Engineer: A tyrosine stands out among the small alanines and serine on one helix of our target, a DUF1844 domain-containing protein from a Planctomycetota bacterium. The binder is a nanobody, and both chains are numbered sequentially, without an antibody scheme.

Target: MACILPTLLHRASKGVIMSDASSALPEANFLTFCSGLCTQALMQLGEVPFPDSGQRQENLPFARYTIDILCILREKTQGNLTQEERSYLDAAIEDLQTRMAQKQS

Starting nanobody: QVQLVESGGGLVQAGGSLRLSCAASGFTVSLPNMHWYRQAPGKEREWVAAIELFGRSTHYADSVKGRFTISRDNAKNTVYLQMNSLKPEDTAVYYCNVELLLLGGGSLNYWGQGTQVTVSS

Structure prediction before any mutation:
């Protein structure tokens, strides 16, 4: 059950980029969920390679959608976030919106 | 292309200090978890230190608490490991790691090539 993380640690010793199931299950909480959406938006902005292809691909309409979802989450959770969760979400949305604006100019 | 370049390793006497640097490109260091790992000859790679998203929290292995400090300079897109009061047991190749969490579970992990630290007794 918990062998994913130790296996990834052994595999990654040579500095090769590894995307496998050995690191698949972080703790399920709001921060890890939002971090996953942030990664997805970065991939859709072309800032981070997609794991399957290893290639960067811009898809700005999909990036906009993912950023909009983060904004909706911020609105719907207003008043119910820890300080850490609110700070992460605010910073992540600001960073992603700045990157989106740079791509559209 | 995501890249991590470690530097600052070398030979140092016990009780001495070194600062390791991990310069990142292709991502913003404030958004993912950043880690230092080390691997001594004949041993498995072990976790040393972590700096969480936006640098709010830092964490250390028991063996280095009070001696090592992880930090981040967002303007230089660089993570540091300040190592003080070094012991021969700290001799290892030190690796910088970035962990990008994936939606639905899993992560992408990027590693540097490592920098050698040798602590002589």
């Amino acid at each position: 059950m918990a062998c994913i993380l130790p296996t990834l640690l052994h595999r990654a010793s040579k500095g090769v980029i590894m995307s496998d199931a050995s690191s698949a299950l972080p703790e399920a909480n709001f921060l890890t969920f939002c971090s996953g959406l942030c990664t997805q938006a970065l991939m859709q902005l072309g800032e981070v390679p997609f794991p399957d292809s290893g290639q960067r691909q811009e898809n700005l309409p999909f990036a906009r959608y993912t950023i909009d979802i983060l904004c909706i989450l911020r609105e719907k959770t207003q008043g119910n976030l820890t300080q850490e969760e609110r700070s992460y979400l605010d910073a992540a949305i600001e960073d992603l919106q700045t990157r989106m604006a740079q791509k559209q100019s | 292309q995501v890249q991590l370049v470690e530097s600052g390793g070398g030979l140092v006497q016990a009780g001495g200090s070194l600062r390791l640097s991990c310069a990142a490109s292709g991502f913003t260091v404030s958004l993912p978890n950043m880690h230092w790992y080390r691997q001594a000859p004949g041993k498995e790679r072990e976790w040393v230190a972590a700096i969480e998203l936006f640098g709010r929290s830092t964490h250390y292995a028991d063996s280095v608490k009070g001696r090592f400090t992880i930090s981040r300079d967002n303007a230089k897109n660089t993570v540091y490991l300040q190592m003080n009061s070094l012991k021969p047991e700290d001799t290892a190749v030190y690796y910088c790691n970035v962990e990008l969490l994936l939606l639905g579970g899993g992560s992408l992990n990027y590693w540097g090539q490592g920098t050698q630290v040798t602590v002589s007794s």

Analyst: Every structure and binding outcome here is computed, not measured. Each step is compared with the parent sequence, the best design up to that point. Initially, the binder's leucine-rich CDR3 lies against the target's Phe33, Gly36, Leu37 and nearby loops, while CDR2 meets target Tyr88 and Glu84.

Engineer: What is your best estimate for p.Leu100Arg with p.Tyr110Leu, both in CDR3: stronger, weaker or preserved binding?

Analyst: Weaker, by this estimate. Binder Leu100 rests on target Val48, and Tyr110 grazes Val48 and Pro49. The variant has no reliable pose. A charge beside that nonpolar loop may be costly, but the two edits cannot be separated.

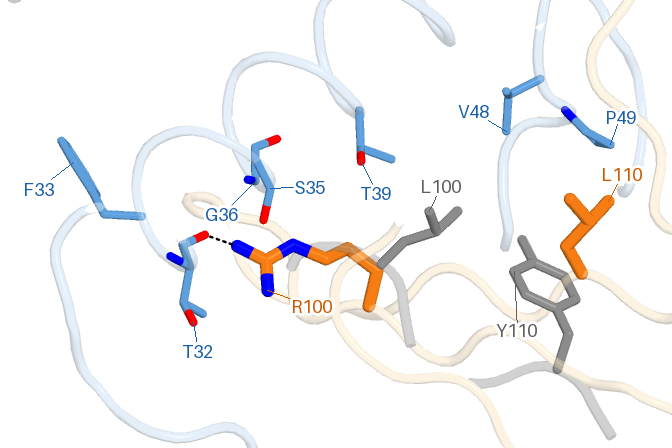
Close-up of p.Leu100Arg and p.Tyr110Leu near target Thr39, Val48 and Pro49, with old side chains gray, new ones orange and target residues blue. Each close-up shows one of several predicted models, with close polar atoms joined by dashes; only those that persist from model to model count as bonds in the text.

Engineer: Might a variant with p.Thr28Gln in CDR1, p.Glu52His in CDR2, and p.Leu101Ser and p.Leu103Gly in CDR3 bind more poorly?

Analyst: Yes, poorer binding is expected, and its placement is uncertain. Binder Thr28 and Glu52 contribute little contact, but Leu101 covers target Pro26 and Thr32, and Leu103 covers Phe33, Gly36 and Leu37. Stripping away both leucines plausibly removes much of the loop's hydrophobic grip.

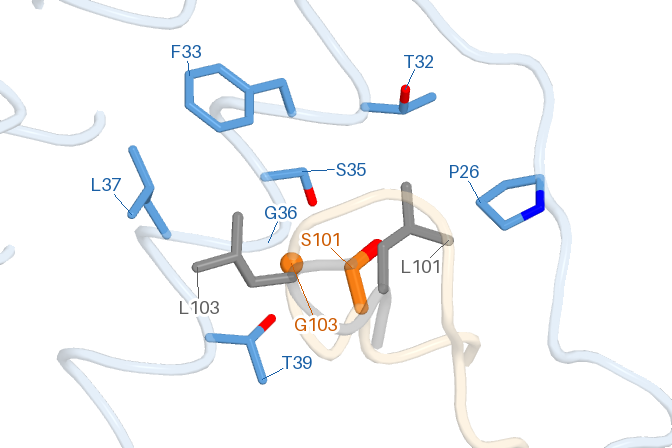
The p.Leu101Ser and p.Leu103Gly edits laid onto the parent's pose, beside target Pro26, Thr32, Phe33, Gly36 and Leu37.

Engineer: How would binding shift if CDR2 took on p.Leu53Pro?

Analyst: It would probably strengthen. Binder Leu53 only brushes target Tyr88, whereas proline packs against it. The binder repositions, so its Leu31 gains target Ala91, Ala92 and Asp95 while its Leu101 leaves Pro26. Proline's compact, rigid ring may let the loops seat better along this helix. The edit enters the parent sequence.

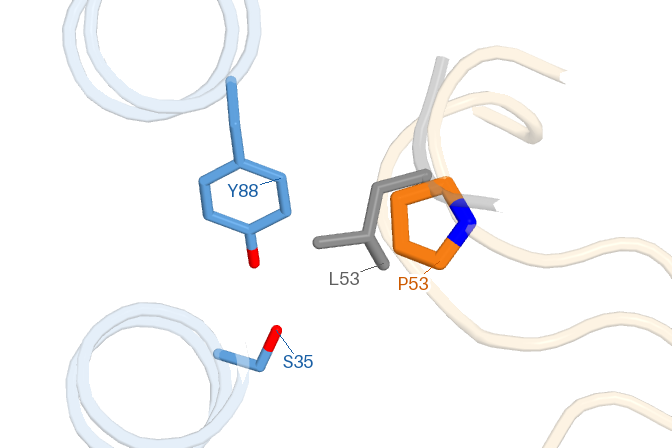
Close-up of p.Leu53Pro with target Ser35 and Tyr88.

Engineer: How does p.Leu100Phe in CDR3 look for binding?

Analyst: Promising: predicted binding improves, and the edit carries forward. The leucine leans on target Val48, while phenylalanine packs against Thr39. A larger nonpolar side chain seems better able to reach that helix.

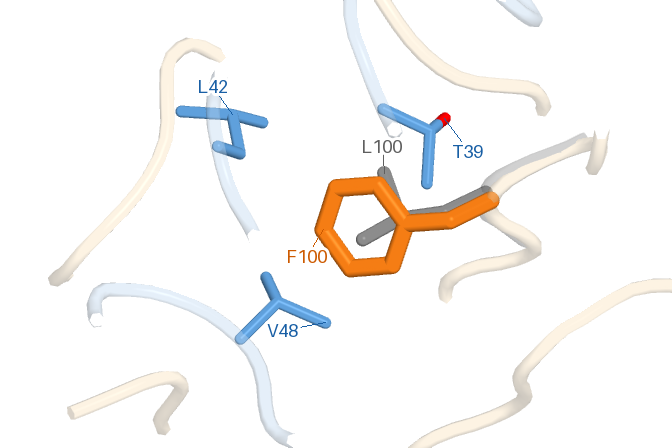
Close-up of p.Leu100Phe with target Thr39, Leu42 and Val48.

Engineer: Could you estimate whether p.Phe54Gly in CDR2 strengthens, weakens or preserves binding?

Analyst: It weakens binding, by this estimate. Binder Phe54 covers target Ser87, Tyr88 and Ala91, but glycine merely skims Glu84 and Tyr88. The pose moves and binder Leu31 picks up target Cys38, apparently too little to replace the ring. Phe54 stays.

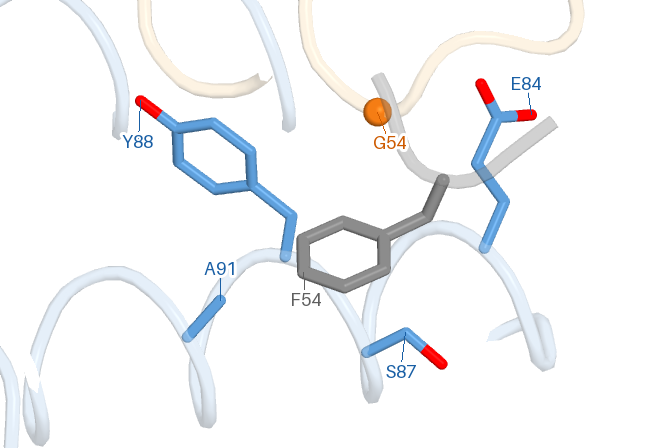
Close-up of p.Phe54Gly with target Glu84, Ser87, Tyr88 and Ala91.

Engineer: Would you expect poorer binding from p.Leu31Val in CDR1, p.Phe54Lys and p.Gly55Phe in CDR2, and p.Phe100Tyr in CDR3?

Analyst: Yes, far poorer binding is expected, with no dependable pose. In the parent, binder Leu31 and Phe54 cover the target helix around Tyr88 and Ala91, Gly55 lies near Glu84, and Phe100 meets Thr39. Shortening one nonpolar anchor, charging another and adding a hydroxyl to a third could each hurt, as could bulk at position 55.

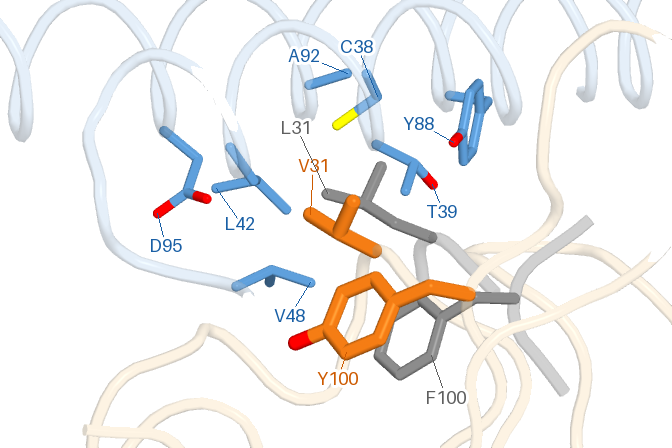
Close-up of p.Leu31Val and p.Phe100Tyr with target Thr39, Val48, Tyr88, Ala92 and Asp95.

Engineer: What would happen to binding with p.Ser30Phe in CDR1?

Analyst: It would likely weaken, so the parent stands. The serine has no stable partner. Phenylalanine reaches target Ala91, and in the altered pose binder Tyr110 meets target Val48. Those gains do not explain the decline, though the new ring may compete with binder Phe54, which already occupies Ala91.

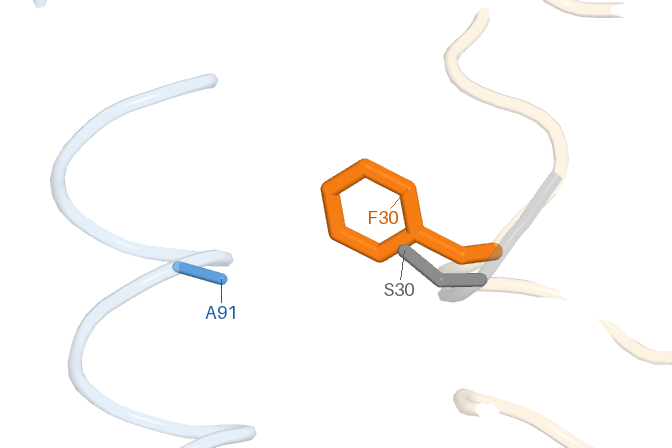
Close-up of p.Ser30Phe with target Ala91.

Engineer: How does p.Leu102Ile in CDR3 look?

Analyst: Poor; modelled binding deteriorates. Binder Leu102 lightly touches target Gly36, Thr39, Met43 and Pro51, whereas isoleucine packs on Pro51. The contacts give no clear reason, but branching next to the backbone may suit this spot less well.

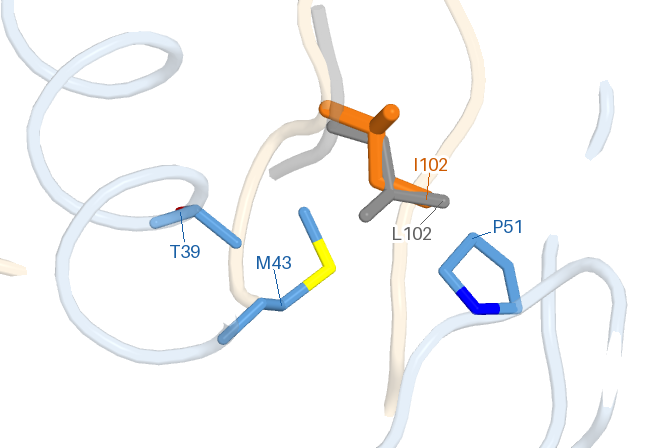
Close-up of p.Leu102Ile with target Thr39, Met43 and Pro51.

Engineer: And your best estimate for p.Leu102Trp at the same position?

Analyst: Much weaker binding, by this estimate. Leucine's light contacts give way to a complex that cannot be placed with confidence. The space between target Thr39, Met43 and Pro51 may be too tight for an indole. Leu102 remains.

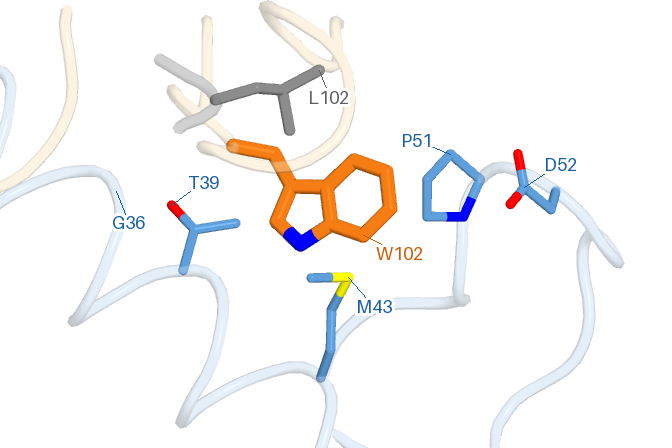
Close-up of p.Leu102Trp with target Gly36, Thr39, Met43, Pro51 and Asp52.

Engineer: Might p.Thr28Ser in CDR1, p.Pro53Thr and p.Arg56His in CDR2, and p.Leu101Arg in CDR3 together impair binding?

Analyst: Yes, poorer binding is expected. Binder position 28 loses its hydrogen bond to target Asp95, and position 56 its backbone hydrogen bond to Glu84. Binder Thr53 still meets target Tyr88. Arg101 keeps the backbone bond to target Thr39 but trades Thr32 and Ser35 for Pro26. Binder Leu31 also slips off target Ala91, so the damage may be cumulative.

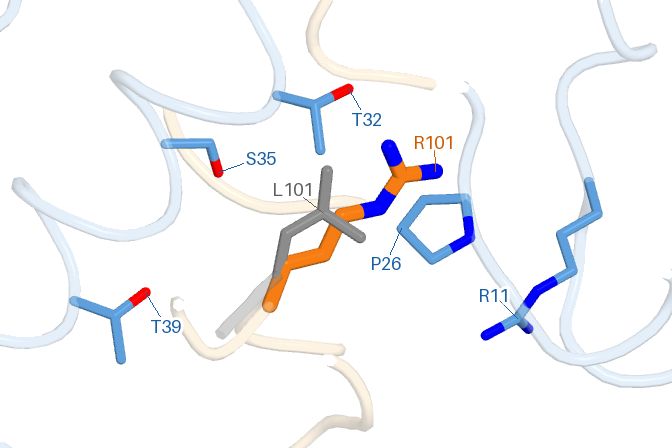
Close-up of p.Leu101Arg with target Arg11, Pro26, Thr32, Ser35 and Thr39.

Engineer: How would binding shift with p.Ser30Phe and p.Pro32His in CDR1, plus p.Phe54Gly in CDR2?

Analyst: It would probably strengthen, although two of these edits fare worse alone. The pose adjusts, and binder Phe30 takes over target Tyr88 and Ala91 as Gly54 vacates them. This suggests the patch accommodates one phenylalanine, from either loop. Binder His32 also skims target Ser35, Cys38, Thr39 and Leu42, where proline had no steady contact, and may contribute. All three join the parent sequence.

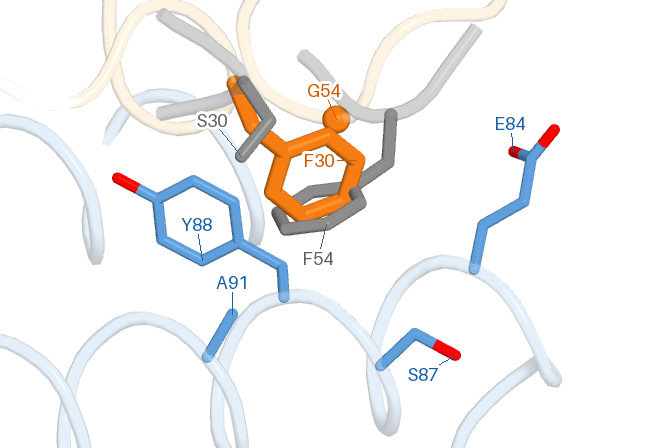
Close-up of p.Phe54Gly and p.Ser30Phe with target Glu84, Ser87, Tyr88 and Ala91.

Engineer: How does p.Ser57Arg in CDR2 look for binding?

Analyst: Unremarkable, with predicted binding about unchanged. Arginine forms a salt bridge to target Glu27, where serine had no lasting partner. With a shift in pose, binder Gly26 bonds to target Arg99 and binder Phe30 meets target Ser87. An exposed ion pair may barely repay the water it displaces. The parent keeps serine.

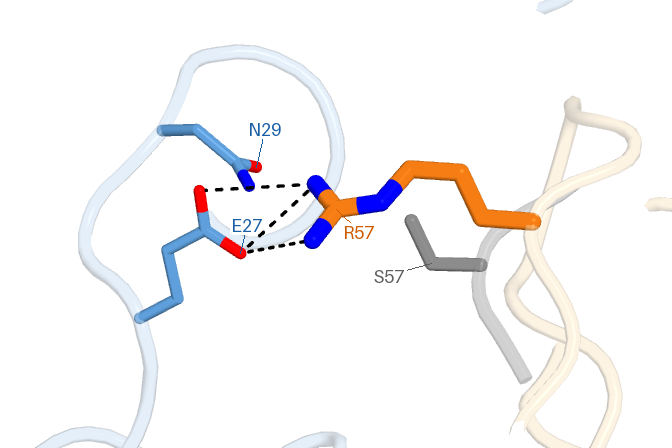
Close-up of p.Ser57Arg with target Glu27 and Asn29.

Engineer: Does p.Phe100Met in CDR3 strengthen, weaken or preserve binding, in your estimation?

Analyst: It roughly preserves it, by this estimate. Binder Phe100 now spans target Thr39 and Val48. Methionine retains Val48, and the repositioned binder gains a backbone hydrogen bond from Gly26 to target Arg99. Aromaticity seems optional if the side chain is long and nonpolar. Phe100 is retained.

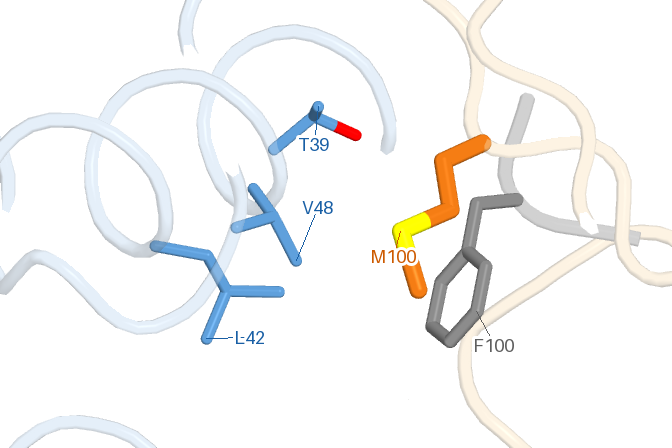
Close-up of p.Phe100Met with target Thr39, Leu42 and Val48.

Engineer: Might p.Glu52Arg and p.Ser57Arg in CDR2, with p.Leu101Asn and p.Asn109His in CDR3, bind more poorly?

Analyst: No; that variant is predicted to bind better. Binder Asn101 gives up leucine's packing on target Pro26 and Thr32, but hydrogen-bonds to Ser35 and keeps the backbone bond to Thr39. The other positions, previously without stable partners, now engage the target: Arg57 pairs with its Glu84, Arg52 grazes its Glu27, and His109 bonds to its Asp20, backbone to backbone. Binder Phe30 slides from target Tyr88 to Ser87. Positive charge plausibly suits these acidic edges, but no single edit can take the credit. All four carry forward.

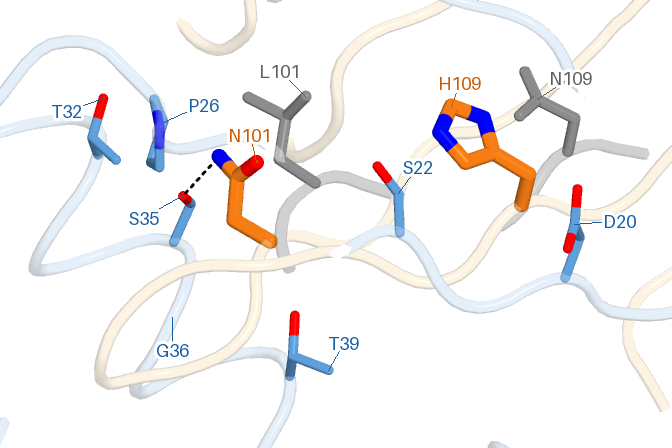
Close-up of p.Leu101Asn and p.Asn109His with target Asp20, Pro26, Thr32, Ser35 and Thr39.

Engineer: Where would binding go with p.Leu31Tyr in CDR1, plus p.Gly106Leu and p.Ser107Tyr in CDR3?

Analyst: It would likely weaken, despite new contacts. Binder Tyr31 reaches target Cys38, Leu42 and Leu96, but gives up leucine's packing on Tyr88 and Ala91. Binder Leu106 finds target Leu9, and Tyr107 trades serine's backbone bond with target Ser22 for packing on Pro26. The pose moves, breaking the hydrogen bonds from binder Thr28 to target Asp95 and binder Asn101 to target Ser35. The added bulk may displace a better fit, so the parent stands.

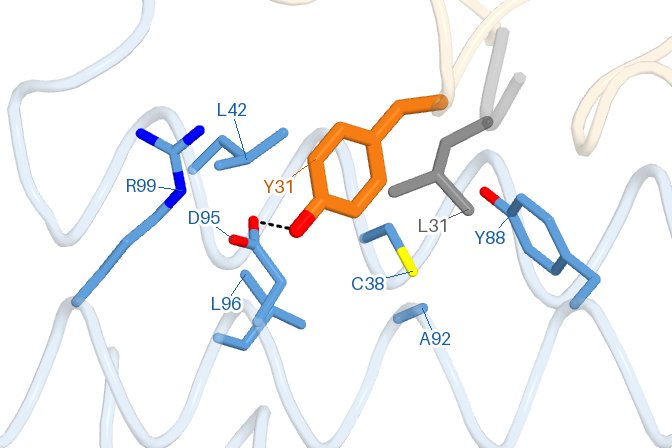
Close-up of p.Leu31Tyr with target Cys38, Leu42, Tyr88, Ala92, Asp95 and Leu96.

Engineer: How do p.Phe27Thr and p.Thr28Tyr in CDR1, p.Gly54Arg in CDR2 and p.Leu108Ile in CDR3 look together?

Analyst: Very poor; predicted binding deteriorates sharply. Binder Tyr28 packs on target Asp95 without threonine's hydrogen bond. Binder Arg54 moves onto target Ser87, Tyr88 and Ala91, perhaps crowding binder Phe30, which loses Ser87. Position 27 still grazes target Arg99, and position 108 still rests on Pro51. The contacts do not fully account for so large a drop.

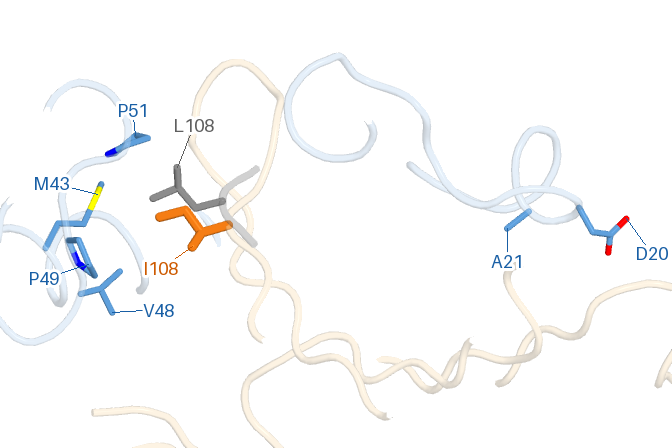
Close-up of p.Leu108Ile with target Met43, Val48, Pro49 and Pro51.

Engineer: Could you give me your estimate for p.Phe27Tyr and p.His35Asn in CDR1, with p.Gly55Val in CDR2?

Analyst: They weaken binding, by this estimate, and are dropped. Binder position 27 stays at the fringe of target Arg99, and position 35 has no steady contact either way. Val55 presses on target Glu84, which glycine only skimmed. Binder Phe30 regains target Tyr88, but binder Arg57 loses its salt bridge to Glu84, possibly because valine gets in the way.

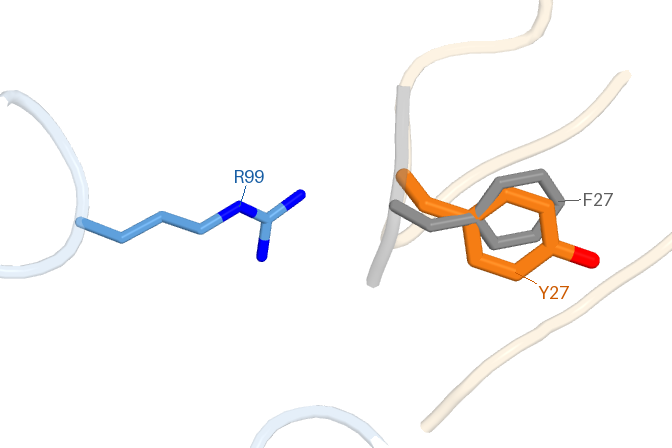
Close-up of p.Phe27Tyr with target Arg99.

Engineer: Might p.Gly104Asn with p.Tyr110His, both in CDR3, give poorer binding?

Analyst: No; better binding is expected, and both edits are kept. Binder position 104 loses its faint touch on target Leu25. Tyr110 packs on target Met18, Ser19 and Pro49, whereas histidine only brushes Pro49, and binder Phe30 leaves target Ser87 as the pose adjusts. These losses leave the improvement unexplained.

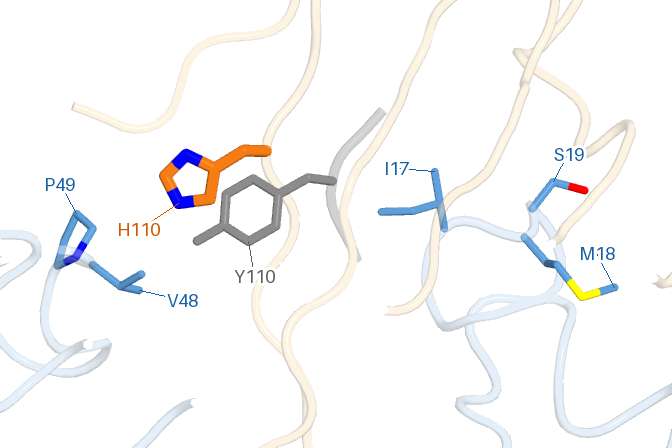
Close-up of p.Tyr110His with target Ile17, Met18, Ser19, Val48 and Pro49.

Engineer: Which design comes out best overall?

Analyst: That last variant, predicted to bind far better than the starting nanobody, with a confidently modelled interface.

Final nanobody: QVQLVESGGGLVQAGGSLRLSCAASGFTVFLHNMHWYRQAPGKEREWVAAIRPGGRRTHYADSVKGRFTISRDNAKNTVYLQMNSLKPEDTAVYYCNVEFNLLNGGSLHHWGQGTQVTVSS

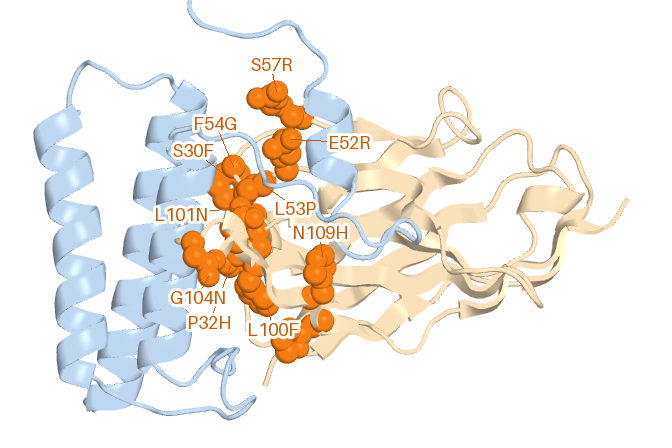
The whole final complex, with the target pale blue, the binder pale orange and side chains that differ from the start as orange spheres.

Engineer: So what does this target want from a binder?

Analyst: The predictions favor a close, mostly nonpolar fit on two helices. Along one, binder Leu31 covers target Tyr88, Ala91, Ala92 and Asp95, with a backbone hydrogen bond to Tyr88. Compact Pro53 meets that tyrosine, Phe30 covers Ala91 with glycine at binder position 54 leaving room, and Thr28 hydrogen-bonds to Asp95.

Along the other, they favor phenylalanine or methionine at binder position 100, near target Thr39 and Val48. Binder Asn101 supplies a polar bond to target Ser35 and a backbone bond to Thr39. Leucines complete the surface: binder Leu102 on target Met43, Leu103 on Phe33, Gly36, Leu37 and Gln40, and Leu108 on Pro51.

They disfavor isoleucine and especially tryptophan at binder position 102, and bulky side chains at both 30 and 54, or at neither. Less certainly, since these edits come in groups, they argue against resizing binder Leu31, stripping Leu103, charging position 100, enlarging Gly55 or losing Thr28's hydrogen bond. An extra contact or salt bridge does not by itself mean better predicted binding.